Tuning a nanobody against a TetR family domain

The target is a Lachnospiraceae protein containing a Firmicutes-type TetR transcriptional regulator C-terminal domain: MQILQCYSTHEEELLKQILEAQKEAADPLDKVLQIFDAKVIVSLKFAKLGRELYVCALHYYDENLFDDTTPLYVKVKEALDECVKKKLYSFNEDTRTVAWELIDFSRGIVFDYYLRQESYDLRSVSAKRMKRYLGTFIEN

The starting nanobody is: QVQLQESGGGLVQAGGSLRLSCAASGNISTKGYDGWYRQAPGKEREFVAAIFGSGFTFYADSVKGRFTISRDNAKNTVYLQMNSLKPEDTAVYYCASYNGRYWGQGTQVTVSS

A model of the two together, with the target as the first chain:
């Protein structure tokens, strides 16, 4: 099934990119931001595939792309939970909620980039916006 | 349509080992990823391990180094080797195939202290 393979390929490349970026010990909040930069890097490298995945997700309505079993969610949730477990940060929502808020926001950024025919520096824009949005969940 | 059946669960002492099997009634997808998930009473289902068509494997931090996922395409079977088991590993273990589209009924793993 071509759609399953396309999604699986995208997720595998994402996980490889995350593992490479996170070989060094890092602040777990930085790990969260690194995940979303990795997602953008994959979206740039595989833009045709990424565009197809948005179209297919809307057309076929597959809940498995949006549930807690996805590799993207797993990695984001783990990094957020590490923040709380190590008492380095606290959030104004539970980490499941924060994870999905960030994932949804990142998907919107990449979707807009595709709609604007790839007309701006996605990595720079994503890094700035994701850092700002993540900051809104951190309690002082 | 794929039906999945887990086996190999049971009661084991802490520090022990178990191997779970997930047999498919049809072909296990080599174009998606297959995985293991677990759910303890009163807790949310959590990811354990996944194996991709390429052979790439991915593990939850809590099991990394202790658990190994593998697949035998000829037998349409996915395995989870669980070593150095802890009471915290006690859960119902579910296998999933086709990027989480199909799920088994689950097998109970109980690790006593």
């Amino acid at each position: 099934m071509q759609i399953l393979q396309c999604y699986s390929t995208h997720e595998e490349e994402l996980l490889k990119q995350i593992l490479e970026a996170q070989k060094e010990a890092a602040d777990p909040l930085d790990k969260v931001l690194q995940i979303f930069d990795a997602k953008v890097i994959v979206s740039l490298k595989f833009a045709k595939l990424g565009r197809e995945l948005y179209v297919c997700a809307l057309h076929y309505y597959d809940e498995n792309l949006f549930d807690d079993t996805t590799p993207l969610y797993v990695k984001v949730k783990e990094a957020l939970d590490e923040c709380v477990k190590k008492k380095l940060y606290s959030f104004n929502e539970d980490t499941r909620t924060v994870a999905w808020e960030l994932i949804d926001f990142s998907r919107g950024i990449v979707f807009d980039y595709y709609l604007r025919q790839e007309s701006y520096d996605l990595r720079s824009v994503s890094a700035k916006r994701m850092k700002r949005y993540l900051g809104t969940f951190i309690e002082n | 349509q794929v039906q999945l059946q887990e086996s190999g669960g049971g009661l084991v002492q802490a520090g022990g080992s178990l191997r779970l099997s997930c047999a498919a009634s049809g072909n296990i997808s080599t174009k998606g990823y297959d995985g293991w998930y677990r759910q303890a009473p009163g807790k949310e289902r959590e990811f354990v391990a996944a194996i991709f068509g390429s052979g790439f494997t991915f593990y939850a931090d809590s099991v990394k180094g202790r658990f190994t996922i593998s697949r035998d395409n000829a037998k349409n079977t996915v395995y989870l080797q669980m070593n150095s088991l802890k009471p915290e590993d006690t859960a119902v273990y579910y296998c999933a195939s086709y990027n989480g589209r199909y799920w088994g009924q689950g097998t109970q793993v109980t690790v006593s202290s």

The site is mostly helical. One stretch of the target, from Leu4 to Leu19, carries the acidic Glu11 and Glu12 beside the hydrophobic Leu15. An acid-rich loop including Asp62, Glu63 and Thr69 leads into another helix bearing Pro71, Val74 and Lys75. Residues are numbered sequentially along each chain, without an antibody numbering scheme. All structures and binding effects here are computed, not measured. The starting nanobody is the current lead as we begin.

1. The F56S/Y98K/G100D variant's affinity probably sinks far below the current lead's, and no reliable pose emerges. In the lead, CDR2's Phe56 lies against target Glu12, Leu15, Lys16 and Leu19, while CDR3's Tyr98 rests on target Leu4 and its Gly100 grazes target Asn64. Trading two aromatic rings for polar groups may cost packing, but we cannot divide the blame among three mutations.

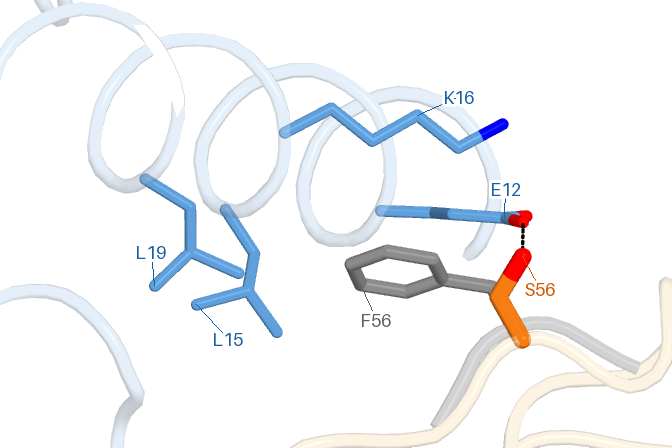
F56S near target Glu12, Leu15, Lys16 and Leu19, with the old side chain gray, the new one orange and target residues blue, as in all close-ups. These views use one predicted model apiece and draw its polar contacts as dashes; the text follows the consensus of the predictions, so the two can differ.

2. What F56L does, basically, is reduce predicted binding sharply, leaving no dependable pose. Leucine keeps this binder position hydrophobic, so hydrophobicity alone seems insufficient. The broad, flat ring probably covers target Leu15 and its neighbors in a way that a smaller, branched side chain cannot.

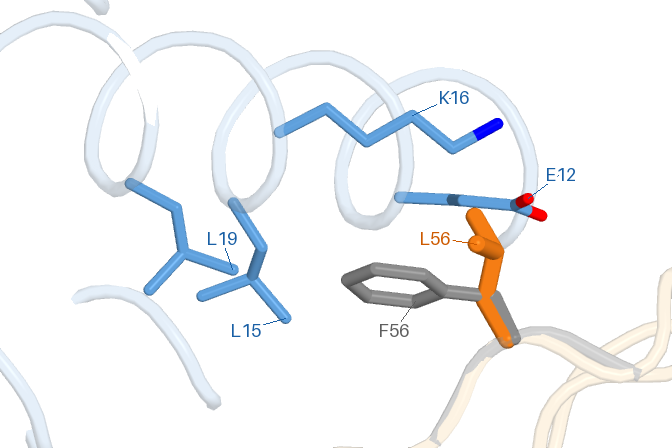
F56L overlaid on the earlier pose, with target Glu12, Leu15, Lys16 and Leu19.

3. Here's what G32A/Y33G/G100S is predicted to do: it lowers affinity greatly. CDR1's Tyr33 loses its seat on target Tyr7, Ser8 and Pro71, and the nanobody docks differently. Its Ala32 now meets target Tyr60, while its Gly33 and Ser100 make only glancing contact. Removing the ring may unseat the loop, though the other mutations could contribute.

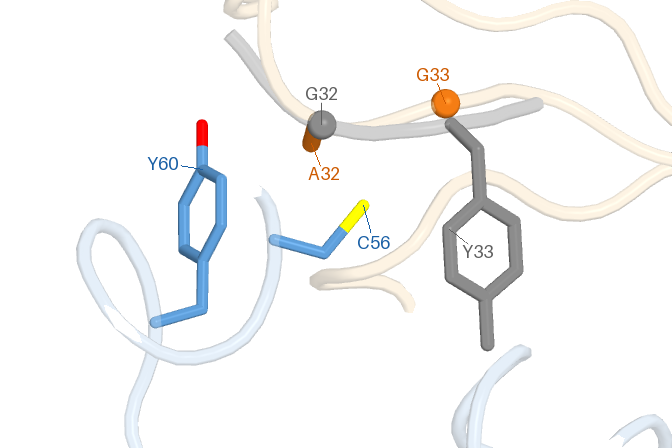
Y33G/G32A with target Cys56 and Tyr60, the old binder overlaid on the new pose.

4. The K31P/Y33F/F56W change hurts predicted binding badly, and the model finds no convincing pose. The binder gives up Lys31, which packs on target Gln5, for a proline that constrains CDR1. It also loses the Tyr33 hydroxyl and enlarges the ring at 56. Any of these could spoil the fit.

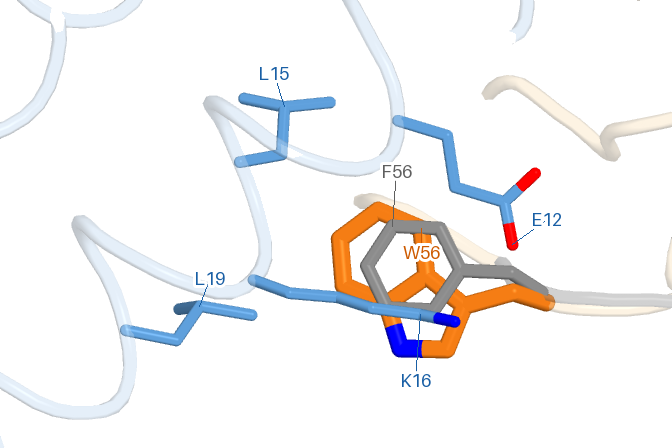
F56W overlaid on the earlier pose, with target Glu12, Leu15, Lys16 and Leu19.

5. The G100F variant's affinity probably falls well short of the current lead's, with no trustworthy pose. Binder Gly100 only brushes target Asn64, but light contact need not mean spare room. The ring may crowd the target's loop, or CDR3 may need a backbone shape that glycine adopts most easily.

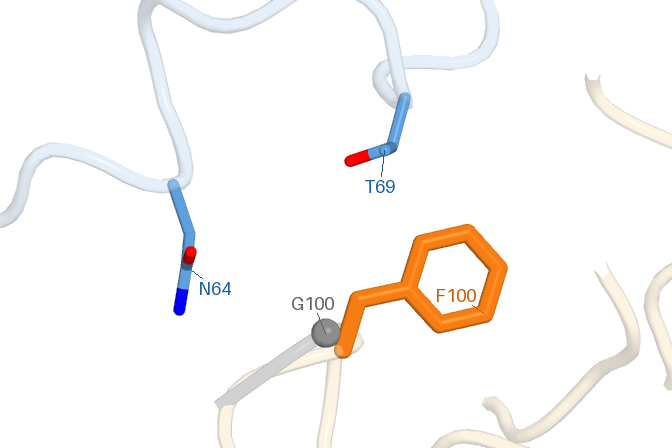
G100F overlaid on the earlier pose, with target Asn64 and Thr69.

6. What Y33R does is boost predicted binding. The binder's tyrosine simply packed on target Tyr7, Ser8 and Pro71. Arginine keeps the Pro71 contact, forms a salt bridge with target Glu11, and hydrogen-bonds to the backbone and side chain of target Thr69. Its long, charged side chain seems well suited to linking helix and loop. Elsewhere, the backbone of binder Lys31 gains a hydrogen bond to target Ser8, while binder Asn99 loses one to target Leu4. This variant becomes the current lead.

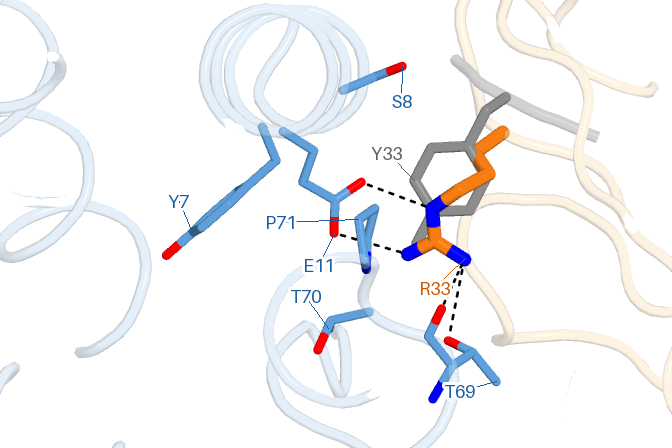
Y33R with target Tyr7, Ser8, Glu11, Thr69 and Pro71.

7. Here's the prediction for S29N/F52R/S54A: it lowers affinity steeply and leaves no credible pose. Binder Ser29 has no stable contact to lose. In CDR2, however, Phe52 packs on target Glu11, Glu12 and Leu15, and Ser54 hydrogen-bonds to target Glu12. Alanine cannot make that bond, and arginine may replace the ring poorly despite the nearby acids.

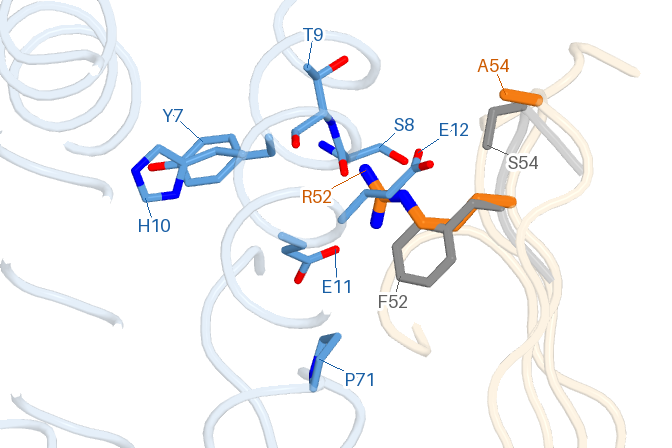
F52R/S54A overlaid on the earlier pose, with target Ser8, Glu11 and Glu12.

8. The G53S change is about neutral for predicted binding. Neither glycine nor serine at this CDR2 position holds a steady contact with the target, so the small addition appears merely tolerated. The current lead keeps Gly53.

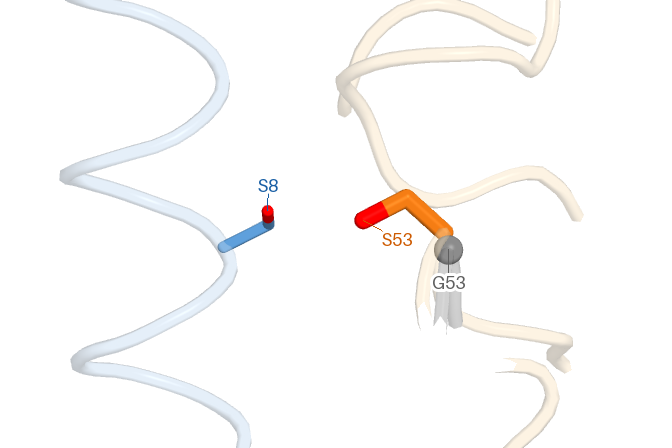
G53S with target Ser8.

9. The K31R/G32Y/R33Y variant's affinity probably drops far below the current lead's. Binder Arg31 gains a hydrogen bond to target Gln5, and binder Tyr32 packs on target Leu4, which binder Tyr98 no longer does. The restored Tyr33 rests on target Ser8 and Pro71 without arginine's bonds to Glu11 and Thr69. That loss plausibly outweighs the new contacts, though it is not isolated here.

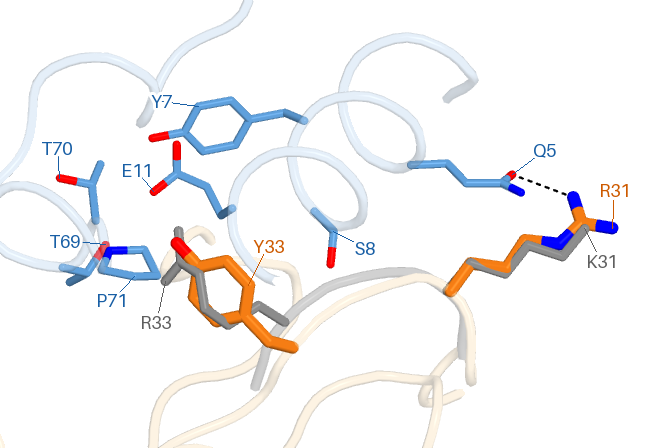
R33Y/K31R with target Gln5, Ser8, Glu11, Thr69 and Pro71.

10. What R33V does, in the model, is cut binding drastically, with no reliable pose remaining. Valine is short and nonpolar, so it cannot replace arginine's bonds to target Glu11 and Thr69, and it offers less packing surface than the original tyrosine.

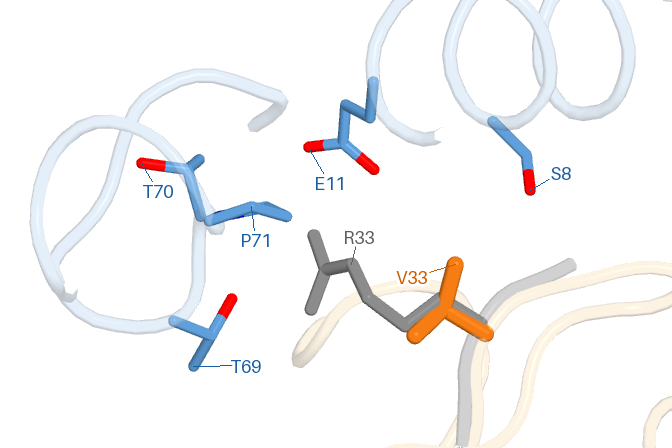
R33V overlaid on the earlier pose, with target Glu11, Thr69 and Pro71.

11. Here's what S54Y/F58W/G100R is expected to do: it lowers affinity severely. No clear pose is found. All three binder positions grow: Ser54 at target Glu12, Phe58 on target Leu15, Pro71, Val74 and Lys75, and Gly100 beside target Asp67 and Thr69. Crowding is a reasonable guess, but we cannot say where.

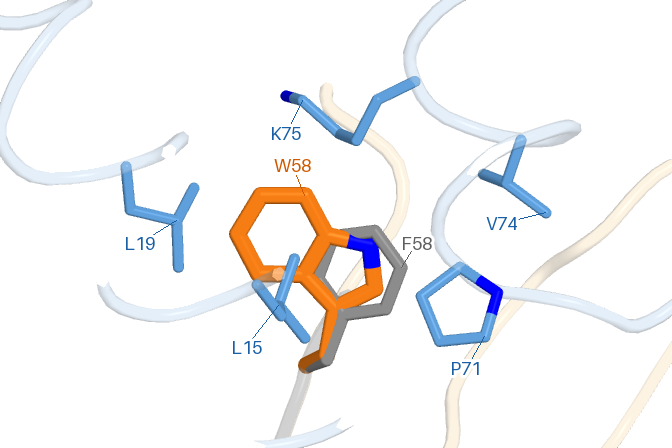
F58W overlaid on the earlier pose, with target Leu15, Pro71, Val74 and Lys75.

12. The G53S/F58Y/Y98P change helps predicted binding. Binder Tyr58 still packs on target Leu15 and Lys75 and adds a hydrogen bond to Lys75, though the contacts with Pro71 and Val74 fade. Binder Pro98 keeps the packing on target Leu4 and may stiffen CDR3. Binder Ser53 just grazes target Ser8, which loses its hydrogen bond to binder Lys31. G53S was neutral alone, so the gain more likely comes from the other two, which we cannot separate. All three join Arg33 in the current lead.

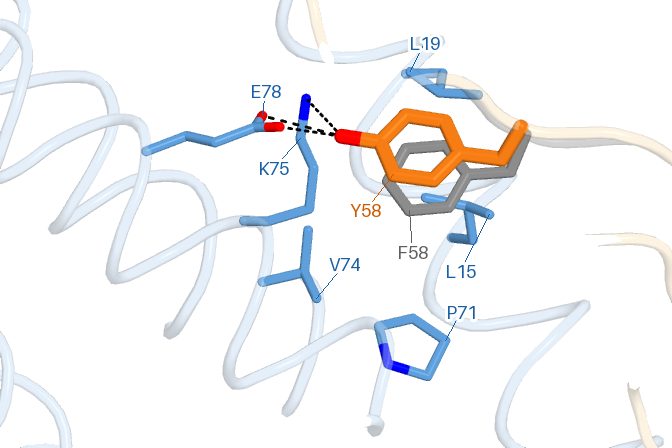
F58Y with target Leu15, Pro71, Val74 and Lys75.

13. The F56K/Y58D/R101T variant's affinity probably lands far below the current lead's. The binder loses both rings on target Leu15, along with the salt bridges from CDR3's Arg101 to target Asp62 and Glu63. It settles into another pose, pairing its Lys56 with target Glu139 and its Asp58 with target Lys87. These new charge pairs apparently do not repay the loss of the original interface.

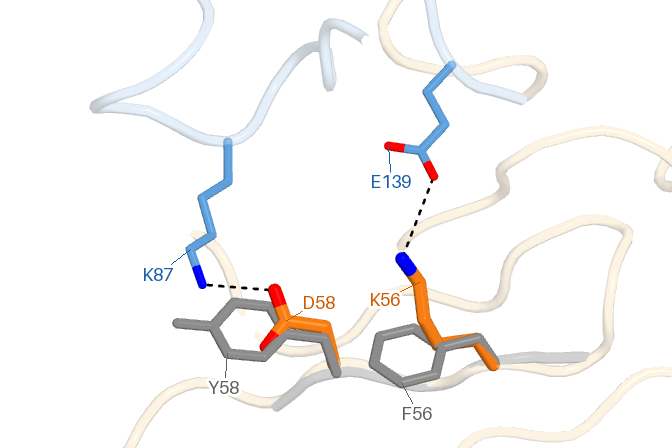
Y58D/F56K with target Lys87 and Glu139, the old binder overlaid on the new pose.

14. What F52W/F56N/P98R does is weaken predicted binding greatly, giving no dependable pose. Both binder phenylalanines over target Glu12 and Leu15 change, one growing and one turning small and polar, while a charge replaces the proline on target Leu4. Given trial 2, losing Phe56 might be enough by itself.

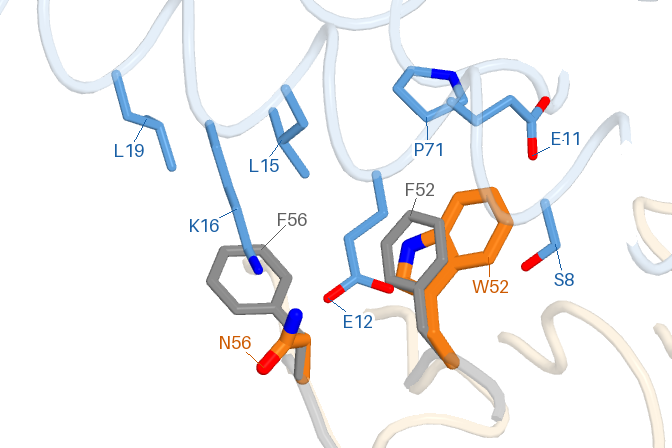
F52W/F56N overlaid on the earlier pose, with target Glu11, Glu12, Leu15 and Lys16.

15. Here's what T30G does in the model: it keeps affinity roughly unchanged. CDR1's Thr30 has no lasting target contact, and glycine only skims target Gln5, so little seems at stake. The current lead keeps Thr30.

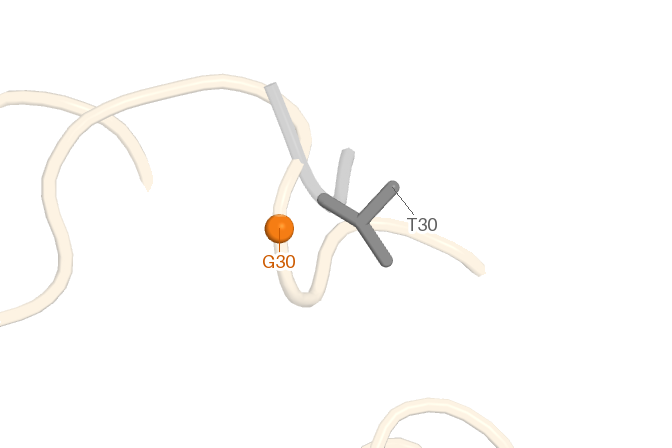
T30G, with no target residue close enough to be drawn.

16. The R101G change hurts predicted binding. The binder's salt bridges to target Asp62 and Glu63 vanish, and glycine makes no steady contact in their place. The penalty is milder than in the other losing trials, suggesting that this charge pairing supports the interface without being its core.

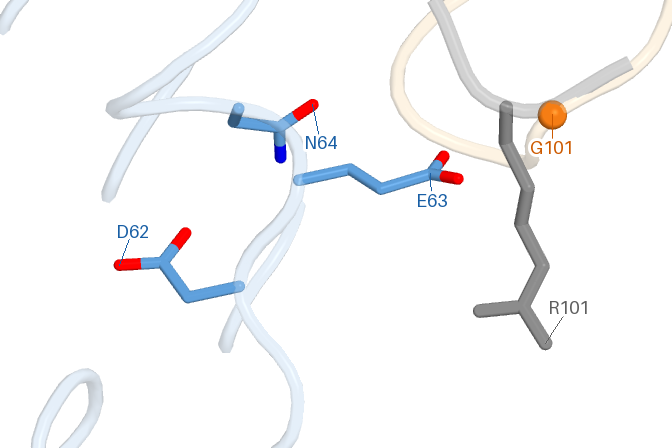
R101G with target Asp62, Glu63 and Asn64.

17. The R33Q variant's affinity probably sinks a long way below the current lead's. Glutamine still hydrogen-bonds to the backbone of target Thr69 and packs on target Pro71, but the Glu11 salt bridge and the bond to Thr69's side chain are gone. Polarity alone seems unable to replace arginine's charge and reach.

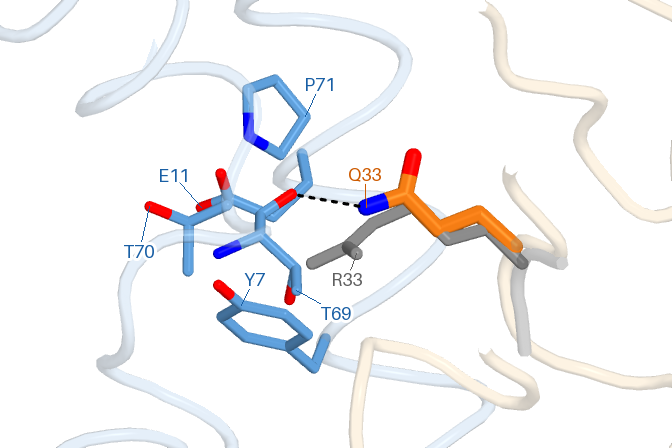
R33Q with target Glu11, Thr69 and Pro71.

18. What R33Y/S53R/R101K does is reduce expected binding heavily, and no convincing pose survives. The binder again gives up Arg33's bonds to target Glu11 and Thr69, adds bulk near target Ser8, and offers target Asp62 and Glu63 a shorter cation. The first is a likely cause, so this says little about whether lysine could serve at 101.

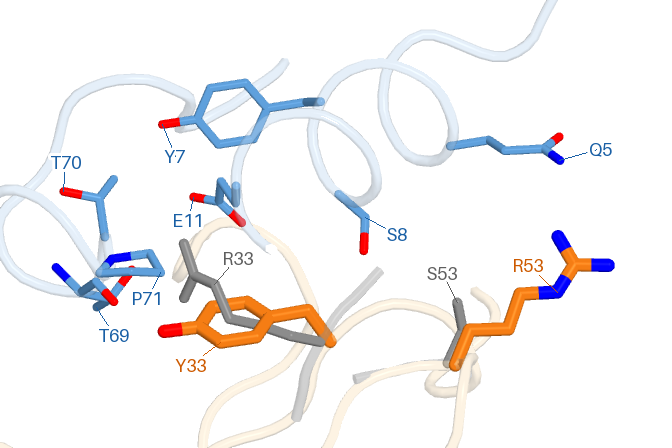
R33Y/S53R overlaid on the earlier pose, with target Ser8, Glu11 and Thr69.

The best design overall comes from trial 12 and carries Y33R/G53S/F58Y/Y98P. It is predicted to bind better than the start, with moderate confidence in its modelled interface.

Its sequence is: QVQLQESGGGLVQAGGSLRLSCAASGNISTKGRDGWYRQAPGKEREFVAAIFSSGFTYYADSVKGRFTISRDNAKNTVYLQMNSLKPEDTAVYYCASPNGRYWGQGTQVTVSS

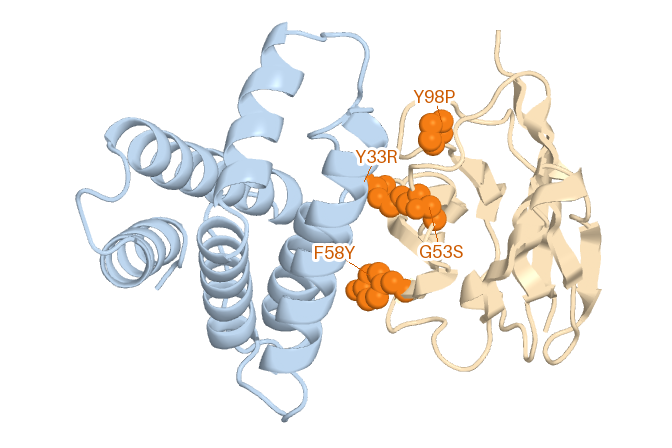
The final complex, with the target pale blue, the binder pale orange and side chains that differ from the start as orange spheres.

For this target, the predictions favor arginine at binder position 33, linking target Glu11 and Thr69, and an aromatic CDR2 face around target Leu15. That face has phenylalanine at 56, which even leucine does not replace, and, on evidence from combined mutations only, phenylalanine at 52 and tyrosine at 58, whose hydroxyl reaches target Lys75. They also favor arginine at binder position 101 against target Asp62 and Glu63. Binder Ser54 supplies a hydrogen bond to target Glu12, and Pro98 a nonpolar contact with target Leu4, though neither is tested alone. Small changes at binder positions 30 and 53 appear tolerated. The predictions argue against shortening or neutralizing the binder's Arg33 or Arg101, trading its CDR2 rings for polar or charged side chains, and putting bulk in place of its Gly100.